Nanobody variants against a hydroxymethyldihydropteridine pyrophosphokinase

A tyrosine at the very end of the target chain marks one side of the site, which also takes in a neighbouring strand and part of a helix. The target is 2-amino-4-hydroxy-6-hydroxymethyldihydropteridine pyrophosphokinase, a folate biosynthesis enzyme, here from the Bacteroidota/Chlorobiota group. The binder is a 124-residue nanobody. All structures and binding outcomes described here are computed, and none comes from an experiment.

Target sequence: MRVFLGFGSNKGNRLSYLNRACKLIDECDEIEILKCSSVYETEPWGFSNQNMFLNAIAEAETSLEPGVLLKKLKSIEKALERSANVKWAEREIDIDLLFYGDQIIESEGLSIPHKQIENRNFVLIPLVELEPEFMHPVIKRTVHELLKISPDKLKVHKTEHKLY

Starting nanobody sequence: AVQLQASGGGFVQPGGSLRLSCAASGFDVFFRSMGWFRQAPGKEREFVSYIVKYEGETYYADSVKGRFTISRDNSKNTVYLQMNSLRAEDTATYYCAKGKKDTTGPPRLPVDYWGQGTQVTVSS

Folding the sequences together gives this model.
């Protein structure tokens, strides 16, 4: 099944968290990363170099069912925080399941497609980099079309880095 | 769809140099071992070099060690083969290859996808 995975980090060595998450996911036998977007940085308007996010998206294939996949992704999140001495490190990593093919799933702890994609340029911009013609299964618009009509005013800056 | 676009072949005199490029699309080269093979007329396709996924350890056939260098530029999604001190026996069609996911070391690169060949001719 073709899936899209979102990565975010806003504390500490943010790029290292993203790179390590990406490698751990590809090392799973059941998950194959195909492509990664560039890494993007979201700057807060007017004030800040604090809490700036790095975001990126991976396109992958998996044999795991959606619930099992999410559980695997969440275990990788926890492993990264423990590995980084999480009690003293200010490091956070978020790994989100954005799309699972064209499936629409609403169940306990699992919402696919992920909520609010159409309103978040830090998701839409890297998605358009990877697969501009990918169709949102609920909204019935391509991610390129969603970006064109996005109400999001947040600035998103492409960095020179990749998830790896 | 996976595509491997090989280029940089041509005619060169013995002792000369060429650099082959393999531009990949449909996947990121960082996640897969990538290699070069060659085939001369009437011979079987033979291993030349490969670069391992992730950290990029490199391996070479004995016939090209010290003369050829494989490298990878992840930002351009491209693999290179620098060929120096070329000899007549290096004349062949050179193929870029994408390795299977689980390829992590020598001596073989199991191939998942073959690119189009590029001709290298070393002639006086």
């Amino acid at each position: 099944m073709r899936v899209f995975l979102g990565f975010g980090s806003n504390k500490g060595n943010r790029l290292s968290y993203l790179n390590r998450a990406c490698k751990l996911i590809d090392e799973c036998d059941e998950i194959e990363i195909l492509k990664c977007s560039s890494v993007y940085e979201t700057e807060p308007w007017g004030f800040s170099n604090q809490n700036m996010f790095l975001n990126a998206i991976a396109e992958a294939e998996t044999s795991l069912e959606p619930g099992v996949l999410l559980k695997k992704l969440k275990s990788i999140e926890k492993a990264l925080e423990r590995s980084a001495n999480v009690k003293w490190a200010e490091r956070e990593i978020d790994i989100d399941l954005l799309f699972y093919g064209d499936q629409i799933i609403e169940s306990e702890g699992l919402s696919i497609p992920h909520k609010q994609i159409e309103n978040r340029n830090f998701v839409l911009i890297p998605l358009v980099e990877l697969e501009p013609e990918f169709m949102h299964p609920v909204i019935k618009r391509t991610v390129h079309e969603l970006l064109k009509i996005s109400p999001d005013k947040l600035k998103v800056h492409k960095t020179e880095h990749k998830l790896y | 769809a996976v595509q491997l676009q090989a280029s940089g072949g041509g005619f060169v005199q013995p002792g000369g140099s060429l650099r082959l490029s393999c531009a990949a699309s449909g996947f990121d080269v960082f996640f897969r071992s990538m290699g070069w093979f060659r085939q001369a007329p009437g011979k079987e396709r033979e291993f030349v070099s490969y670069i391992v996924k992730y950290e990029g350890e490199t391996y070479y056939a004995d016939s090209v060690k010290g003369r050829f260098t494989i490298s990878r530029d992840n930002s351009k999604n491209t693999v290179y083969l620098q060929m120096n001190s070329l000899r007549a026996e290096d004349t062949a069609t050179y193929y870029c290859a994408k390795g299977k996911k689980d390829t992590t070391g020598p001596p073989r690169l199991p191939v998942d996808y073959w690119g189009q060949g590029t001709q290298v001719t070393v002639s006086s």

Numbering is sequential along each chain and follows no antibody scheme. In the starting model, CDR1 residues Asp28, Phe30 and Phe31 cover the target's Ile33 to Cys36 strand and its terminal Tyr164. Binder Arg32, Tyr54 and Lys101 gather around target Asp26 on the helix. Each design is made from, and compared with, the best one so far, called the template.

R32H is evaluated for its effect on binding, and the prediction is strongly unfavorable. In the template, Arg32 of CDR1 forms salt bridges with target Asp26 and Glu32. Histidine is shorter and mostly uncharged, so it probably cannot span these carboxylates, although the design yields no reliable complex to inspect.

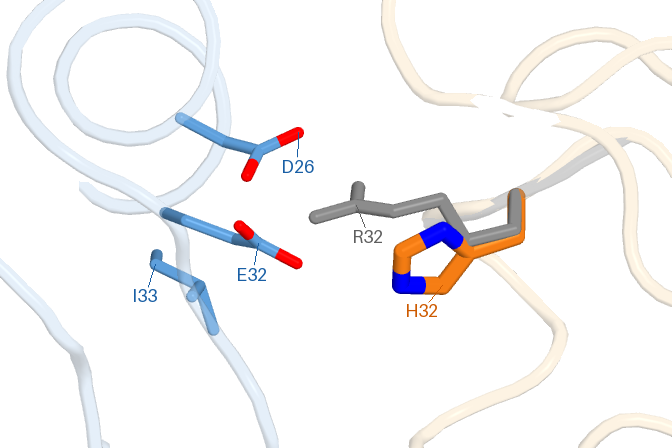
R32H is overlaid on the template's pose near target Asp26, Glu32 and Ile33, with the old side chain gray, the new one orange and target residues blue. Here and below, any dashes link polar atoms that lie close in one sampled model; the text goes by what most predictions agree on, which may be fewer bonds.

The predicted outcome for D28Q, relative to the template, is a gain. Both residues at this CDR1 position hydrogen-bond to the backbone of target Leu34 and Cys36 and lie against Lys35. The longer glutamine also reaches target Tyr164, which may contribute. Elsewhere, binder Lys98 gains a salt bridge to target Glu32, while binder Phe31 leaves target Asp26. This design becomes the template.

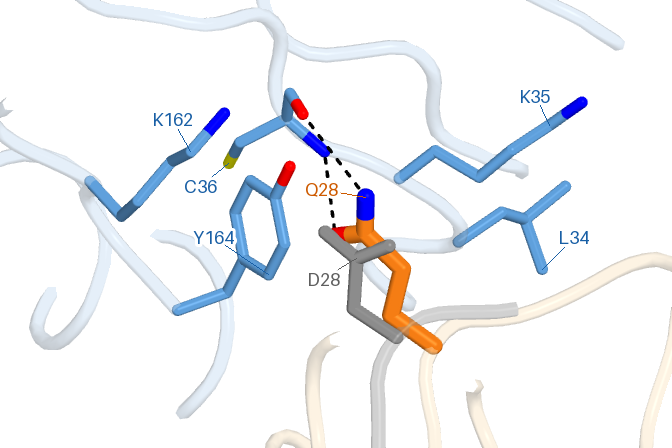
D28Q is shown with target Leu34, Lys35, Cys36 and Tyr164.

The binder bearing F31L is predicted to perform about like the template. Phe31 of CDR1 nestles among target Cys22, Ile33, Cys36 and Tyr164, whereas leucine keeps only Ile33. Binder Gln28 loses some contacts too, but binder Tyr54 and framework Asn74 make new ones with target Tyr164, perhaps compensating. The template keeps phenylalanine.

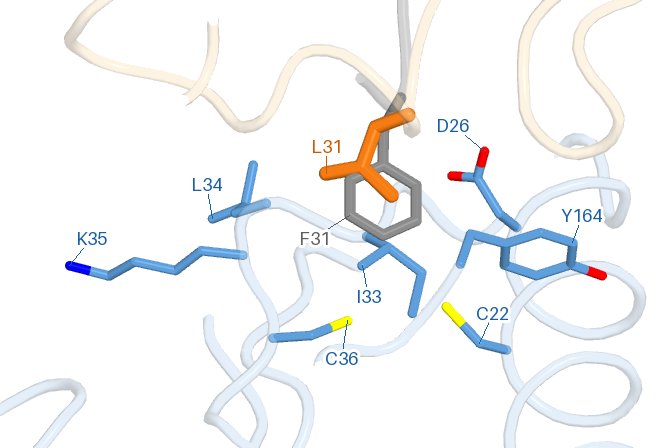
F31L is shown with target residues including Cys22, Ile33, Cys36 and Tyr164.

For V29F, the computed effect on binding is strongly unfavorable. Val29 of CDR1 makes no lasting contact with the target, and the mutant cannot be placed with confidence, so contacts do not explain the loss. A bulky ring may distort the loop that presents the neighbouring residues.

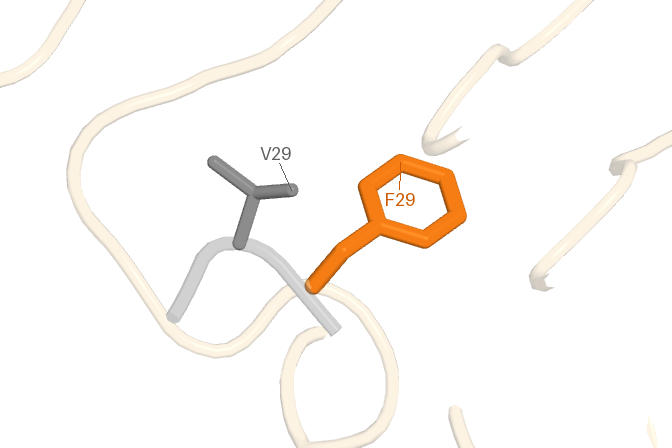
V29F is shown with no target residue close enough to draw.

With F31G, the modelled binder appears to bind far less tightly. The ring that sits against target Cys22, Ile33, Cys36 and Tyr164 is gone, and no dependable binding mode emerges. Since leucine is tolerated, the position seems to need hydrophobic bulk, though not necessarily a ring. Glycine may also loosen CDR1.

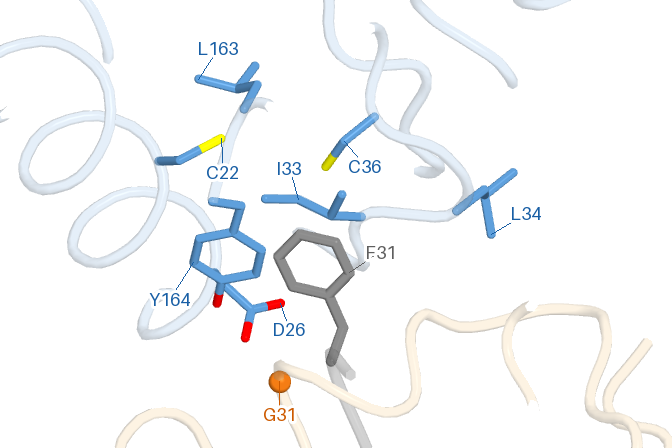
F31G is shown with target residues including Cys22, Ile33, Cys36 and Tyr164.

If G26Y is introduced, the binder is expected to become a tighter partner. Gly26 of CDR1 only grazes target Leu34. Tyrosine rests against both Leu34 and Glu61 of the target and hydrogen-bonds to the latter, a plausible match between a hydroxyl-bearing ring and a partly nonpolar, partly acidic patch. Binder Phe31 also picks up target Lys35. The template now carries G26Y+D28Q.

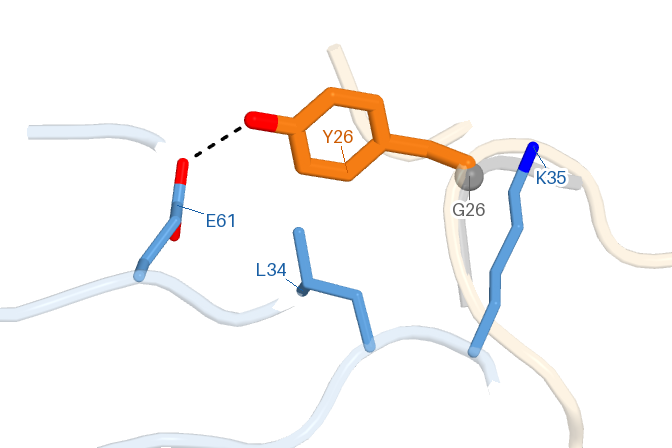
G26Y is shown with target Leu34, Lys35 and Glu61.

When R32Y is evaluated, the computed call is strongly unfavorable. The mutation removes the charge that pairs CDR1 with target Asp26 and Glu32, and no trustworthy complex results. A large side chain that donates a hydrogen bond is apparently no substitute for arginine.

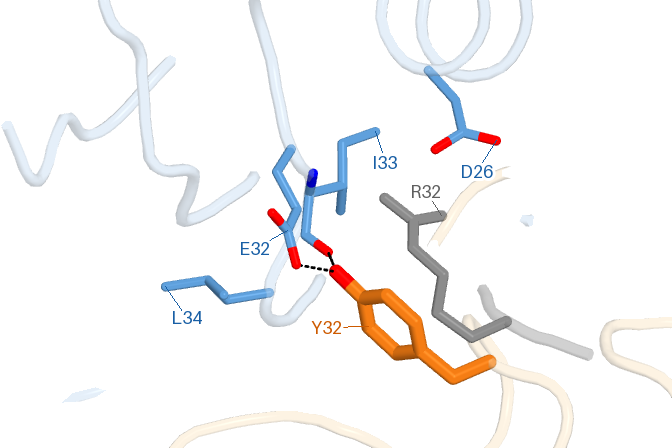
R32Y is shown with target Asp26, Glu32, Ile33 and Leu34.

Against the template, the predicted result of K101Y is a loss. Lys101 of CDR3 donates hydrogen bonds to the backbone of target Asp26, Cys28 and Ile31 and lies along Asp29 and Glu32. Tyrosine makes no persistent contact. A compact ammonium group probably suits the carbonyls at this helix end, and new contacts from binder Lys53 and Tyr54 to target Asp26 do not make up for its removal.

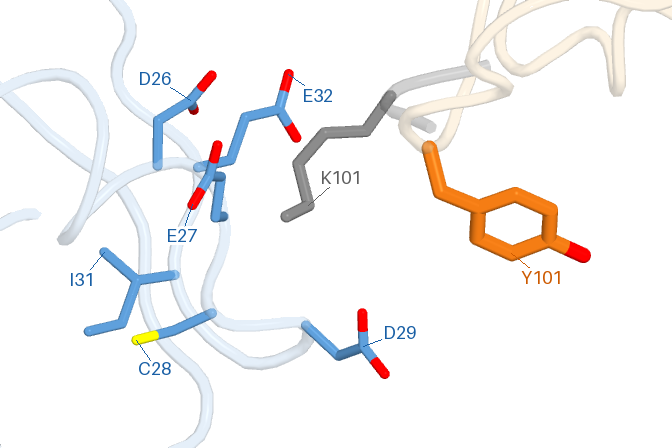
K101Y is shown with target residues including Asp26, Cys28, Asp29, Ile31 and Glu32.

The design bearing R32F is predicted to underperform the template by a wide margin. Phenylalanine leans on target Glu32 and Leu34 but cannot form arginine's salt bridges, and binder Tyr26 parts from target Glu61. Binder Lys53 and Lys101 pair with target Asp26 instead, which suggests that charge supplied from other positions is not enough.

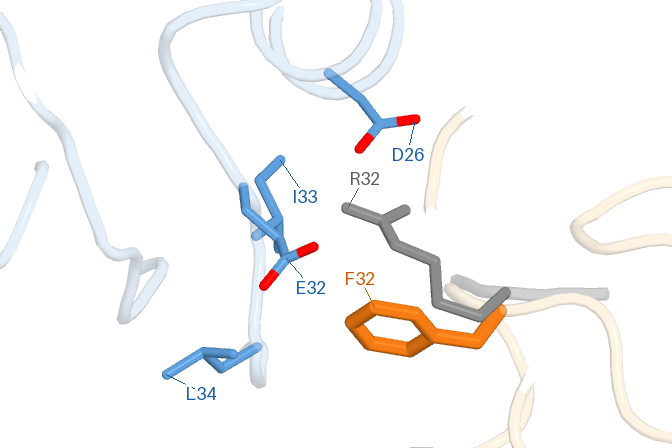
R32F is shown with target Asp26, Glu32, Ile33 and Leu34.

For Y54Q, the modelled effect on binding is unfavorable. Tyr54 of CDR2 lies against target Lys23 and hydrogen-bonds to target Asp26. Glutamine preserves the hydrogen bond but gives up the packing, so the ring's contact with the helix probably matters.

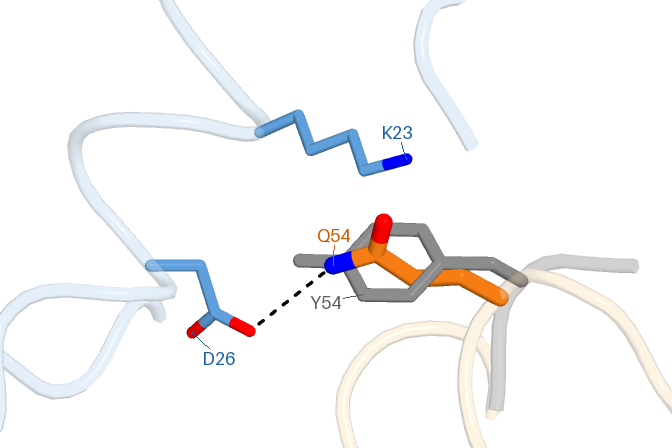
Y54Q is shown with target Lys23 and Asp26.

With Y26Q, the binder is predicted to hold the target less tightly. Glutamine merely brushes target Leu34 and Lys35, without tyrosine's close packing or its hydrogen bond to target Glu61. A flexible polar side chain seems a poor replacement for the ring at this edge of CDR1.

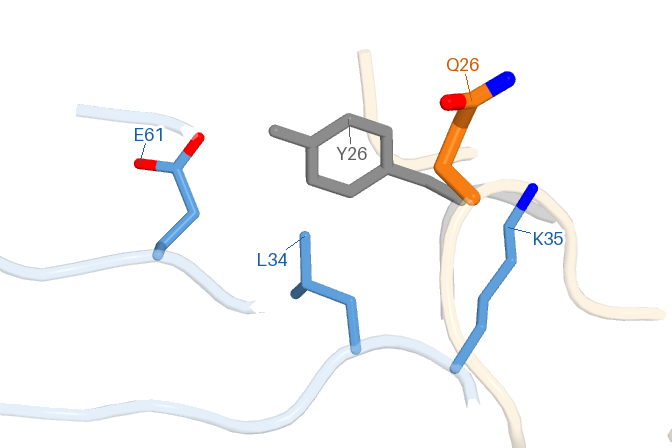
Y26Q is shown with target Leu34, Lys35 and Glu61.

Introducing Q28L is expected to make the binder a looser partner. Leucine touches target Leu34, Lys35 and Tyr164, but glutamine's hydrogen bonds to the backbone of the strand disappear. Binder Tyr26 also loses its hold on target Leu34 and Glu61, suggesting that the polar residue helps position this stretch of CDR1.

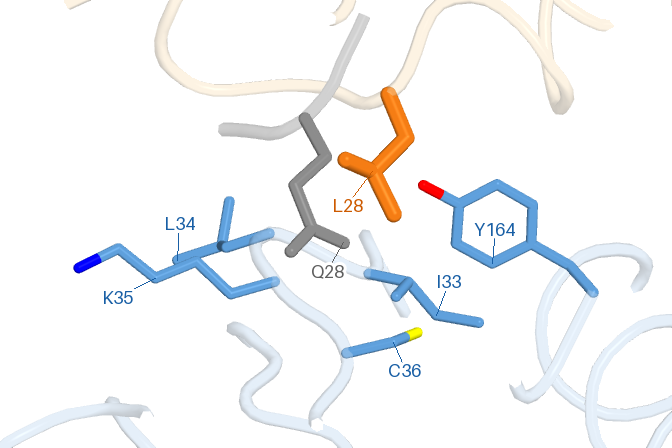
Q28L is shown with target Ile33 to Cys36 and Tyr164.

Q28F is assessed for its effect on binding, and the prediction is strongly unfavorable. The ring contacts target Cys36 and Tyr164, but the hydrogen bond to Cys36 is lost and the backbone pairing moves from target Leu34 to Ile33. Binder Tyr26 again loses its contacts. The loop appears to shift along the strand to accommodate the larger residue.

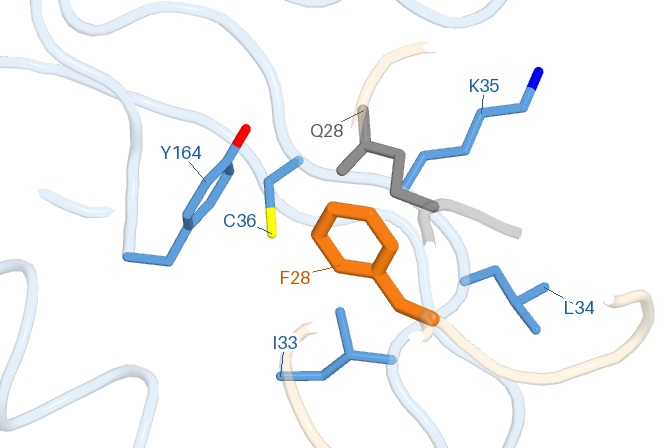
Q28F is shown with target Ile33 to Cys36 and Tyr164.

The computed outcome for Y54L, compared with the template, is a large loss. Leucine abandons target Lys23 and Asp26 and meets Tyr164 instead. Binder Arg32 also loses its salt bridge to target Asp26, and binder Phe31 leaves target Cys22. Without a hydrogen-bonding group here, the binder seems to sit poorly on the helix.

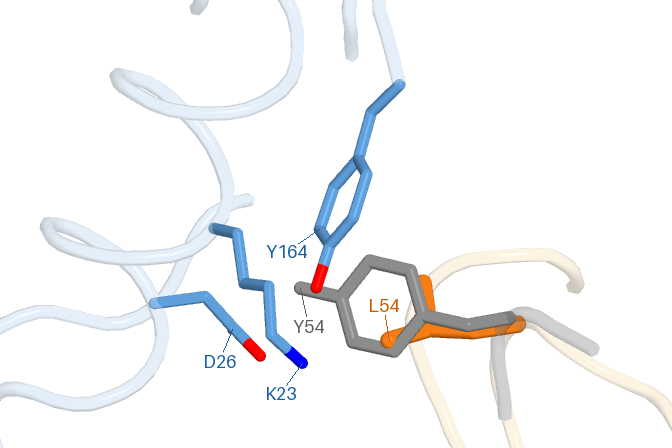
Y54L is shown with target Lys23, Asp26 and Tyr164.

The binder bearing Q28D, a return to the starting residue, is predicted to underperform the template. Aspartate retains glutamine's contacts and even adds a hydrogen bond to target Tyr164, so its own contacts do not explain the result. The cost may be indirect, as packing is lost between binder Tyr26 and target Glu61 and between binder Phe31 and target Lys35.

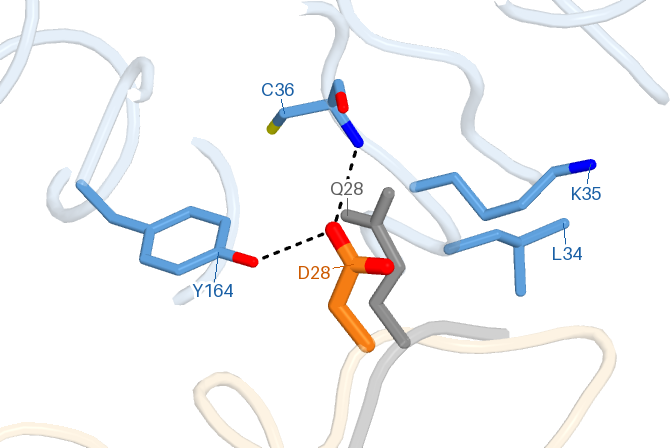
Q28D is shown with target Leu34, Lys35, Cys36 and Tyr164.

For Y54N, the predicted effect is strongly unfavorable. Asparagine maintains neither the packing against target Lys23 nor the hydrogen bond to target Asp26. It is one methylene shorter than glutamine, which keeps that bond and suffers less, so reach is a likely factor.

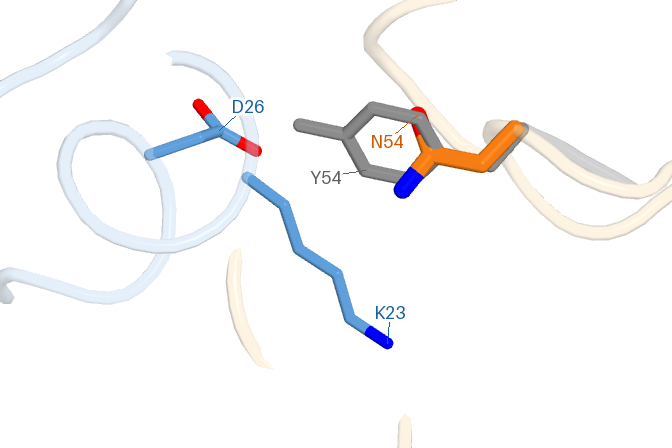
Y54N is shown with target Lys23 and Asp26.

With K53R, the modelled binder appears to bind more tightly. Lys53 of CDR2 only skims target Asp26 in the template, whereas arginine forms a salt bridge with it. The longer side chain and its broad guanidinium group may reach the carboxylate more easily while the other contacts stay in place. The mutation joins the template.

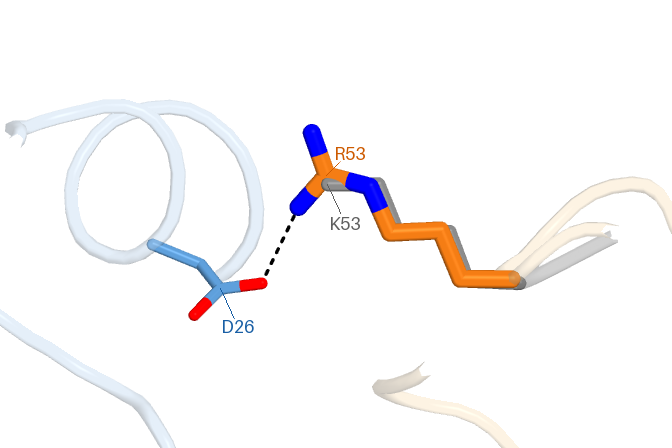
K53R is shown with target Asp26.

If D102S is introduced, the binder is expected to be an essentially unchanged partner. Neither residue at this CDR3 position engages the target consistently. Binder Arg32 gains a hydrogen bond to the backbone of target Ile33, while binder Arg53 loses its salt bridge. These changes may offset each other, or the bridge may be only part of the benefit of Arg53. The mutation is not carried forward.

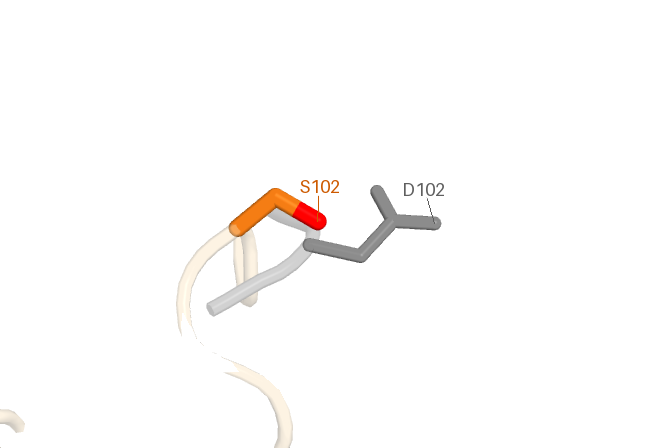
D102S is shown with no target residue close enough to draw.

The best design of the series is G26Y+D28Q+K53R. It ranks far above the start in predicted binding, and its interface is modelled with confidence.

Final nanobody sequence: AVQLQASGGGFVQPGGSLRLSCAASYFQVFFRSMGWFRQAPGKEREFVSYIVRYEGETYYADSVKGRFTISRDNSKNTVYLQMNSLRAEDTATYYCAKGKKDTTGPPRLPVDYWGQGTQVTVSS

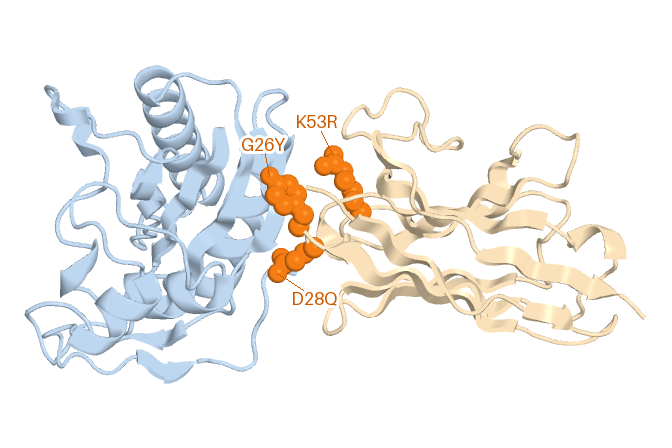
The final complex is shown with the target pale blue, the binder pale orange and the side chains of G26Y+D28Q+K53R as orange spheres.

The predictions favor a binder that lays CDR1 along the target's Ile33 to Cys36 strand. Binder position 26 does best with tyrosine, which covers target Leu34 and bonds to Glu61. Position 28 prefers glutamine, which hydrogen-bonds to the target backbone, over aspartate, leucine and especially phenylalanine. Position 31 calls for a hydrophobic side chain, with phenylalanine and leucine about equal.

Around target Asp26 and Glu32, the predictions favor positive charge and hydrogen-bond donors with long reach: arginine at binder positions 32 and 53, lysine at 101 for the backbone carbonyls, and tyrosine at 54 for both packing and hydrogen bonding. They argue against aromatic replacements for binder Arg32 or Lys101, shorter or purely nonpolar side chains at 54, glycine at 31, and a bulky ring in place of binder Val29, even though that residue has no steady hold on the target.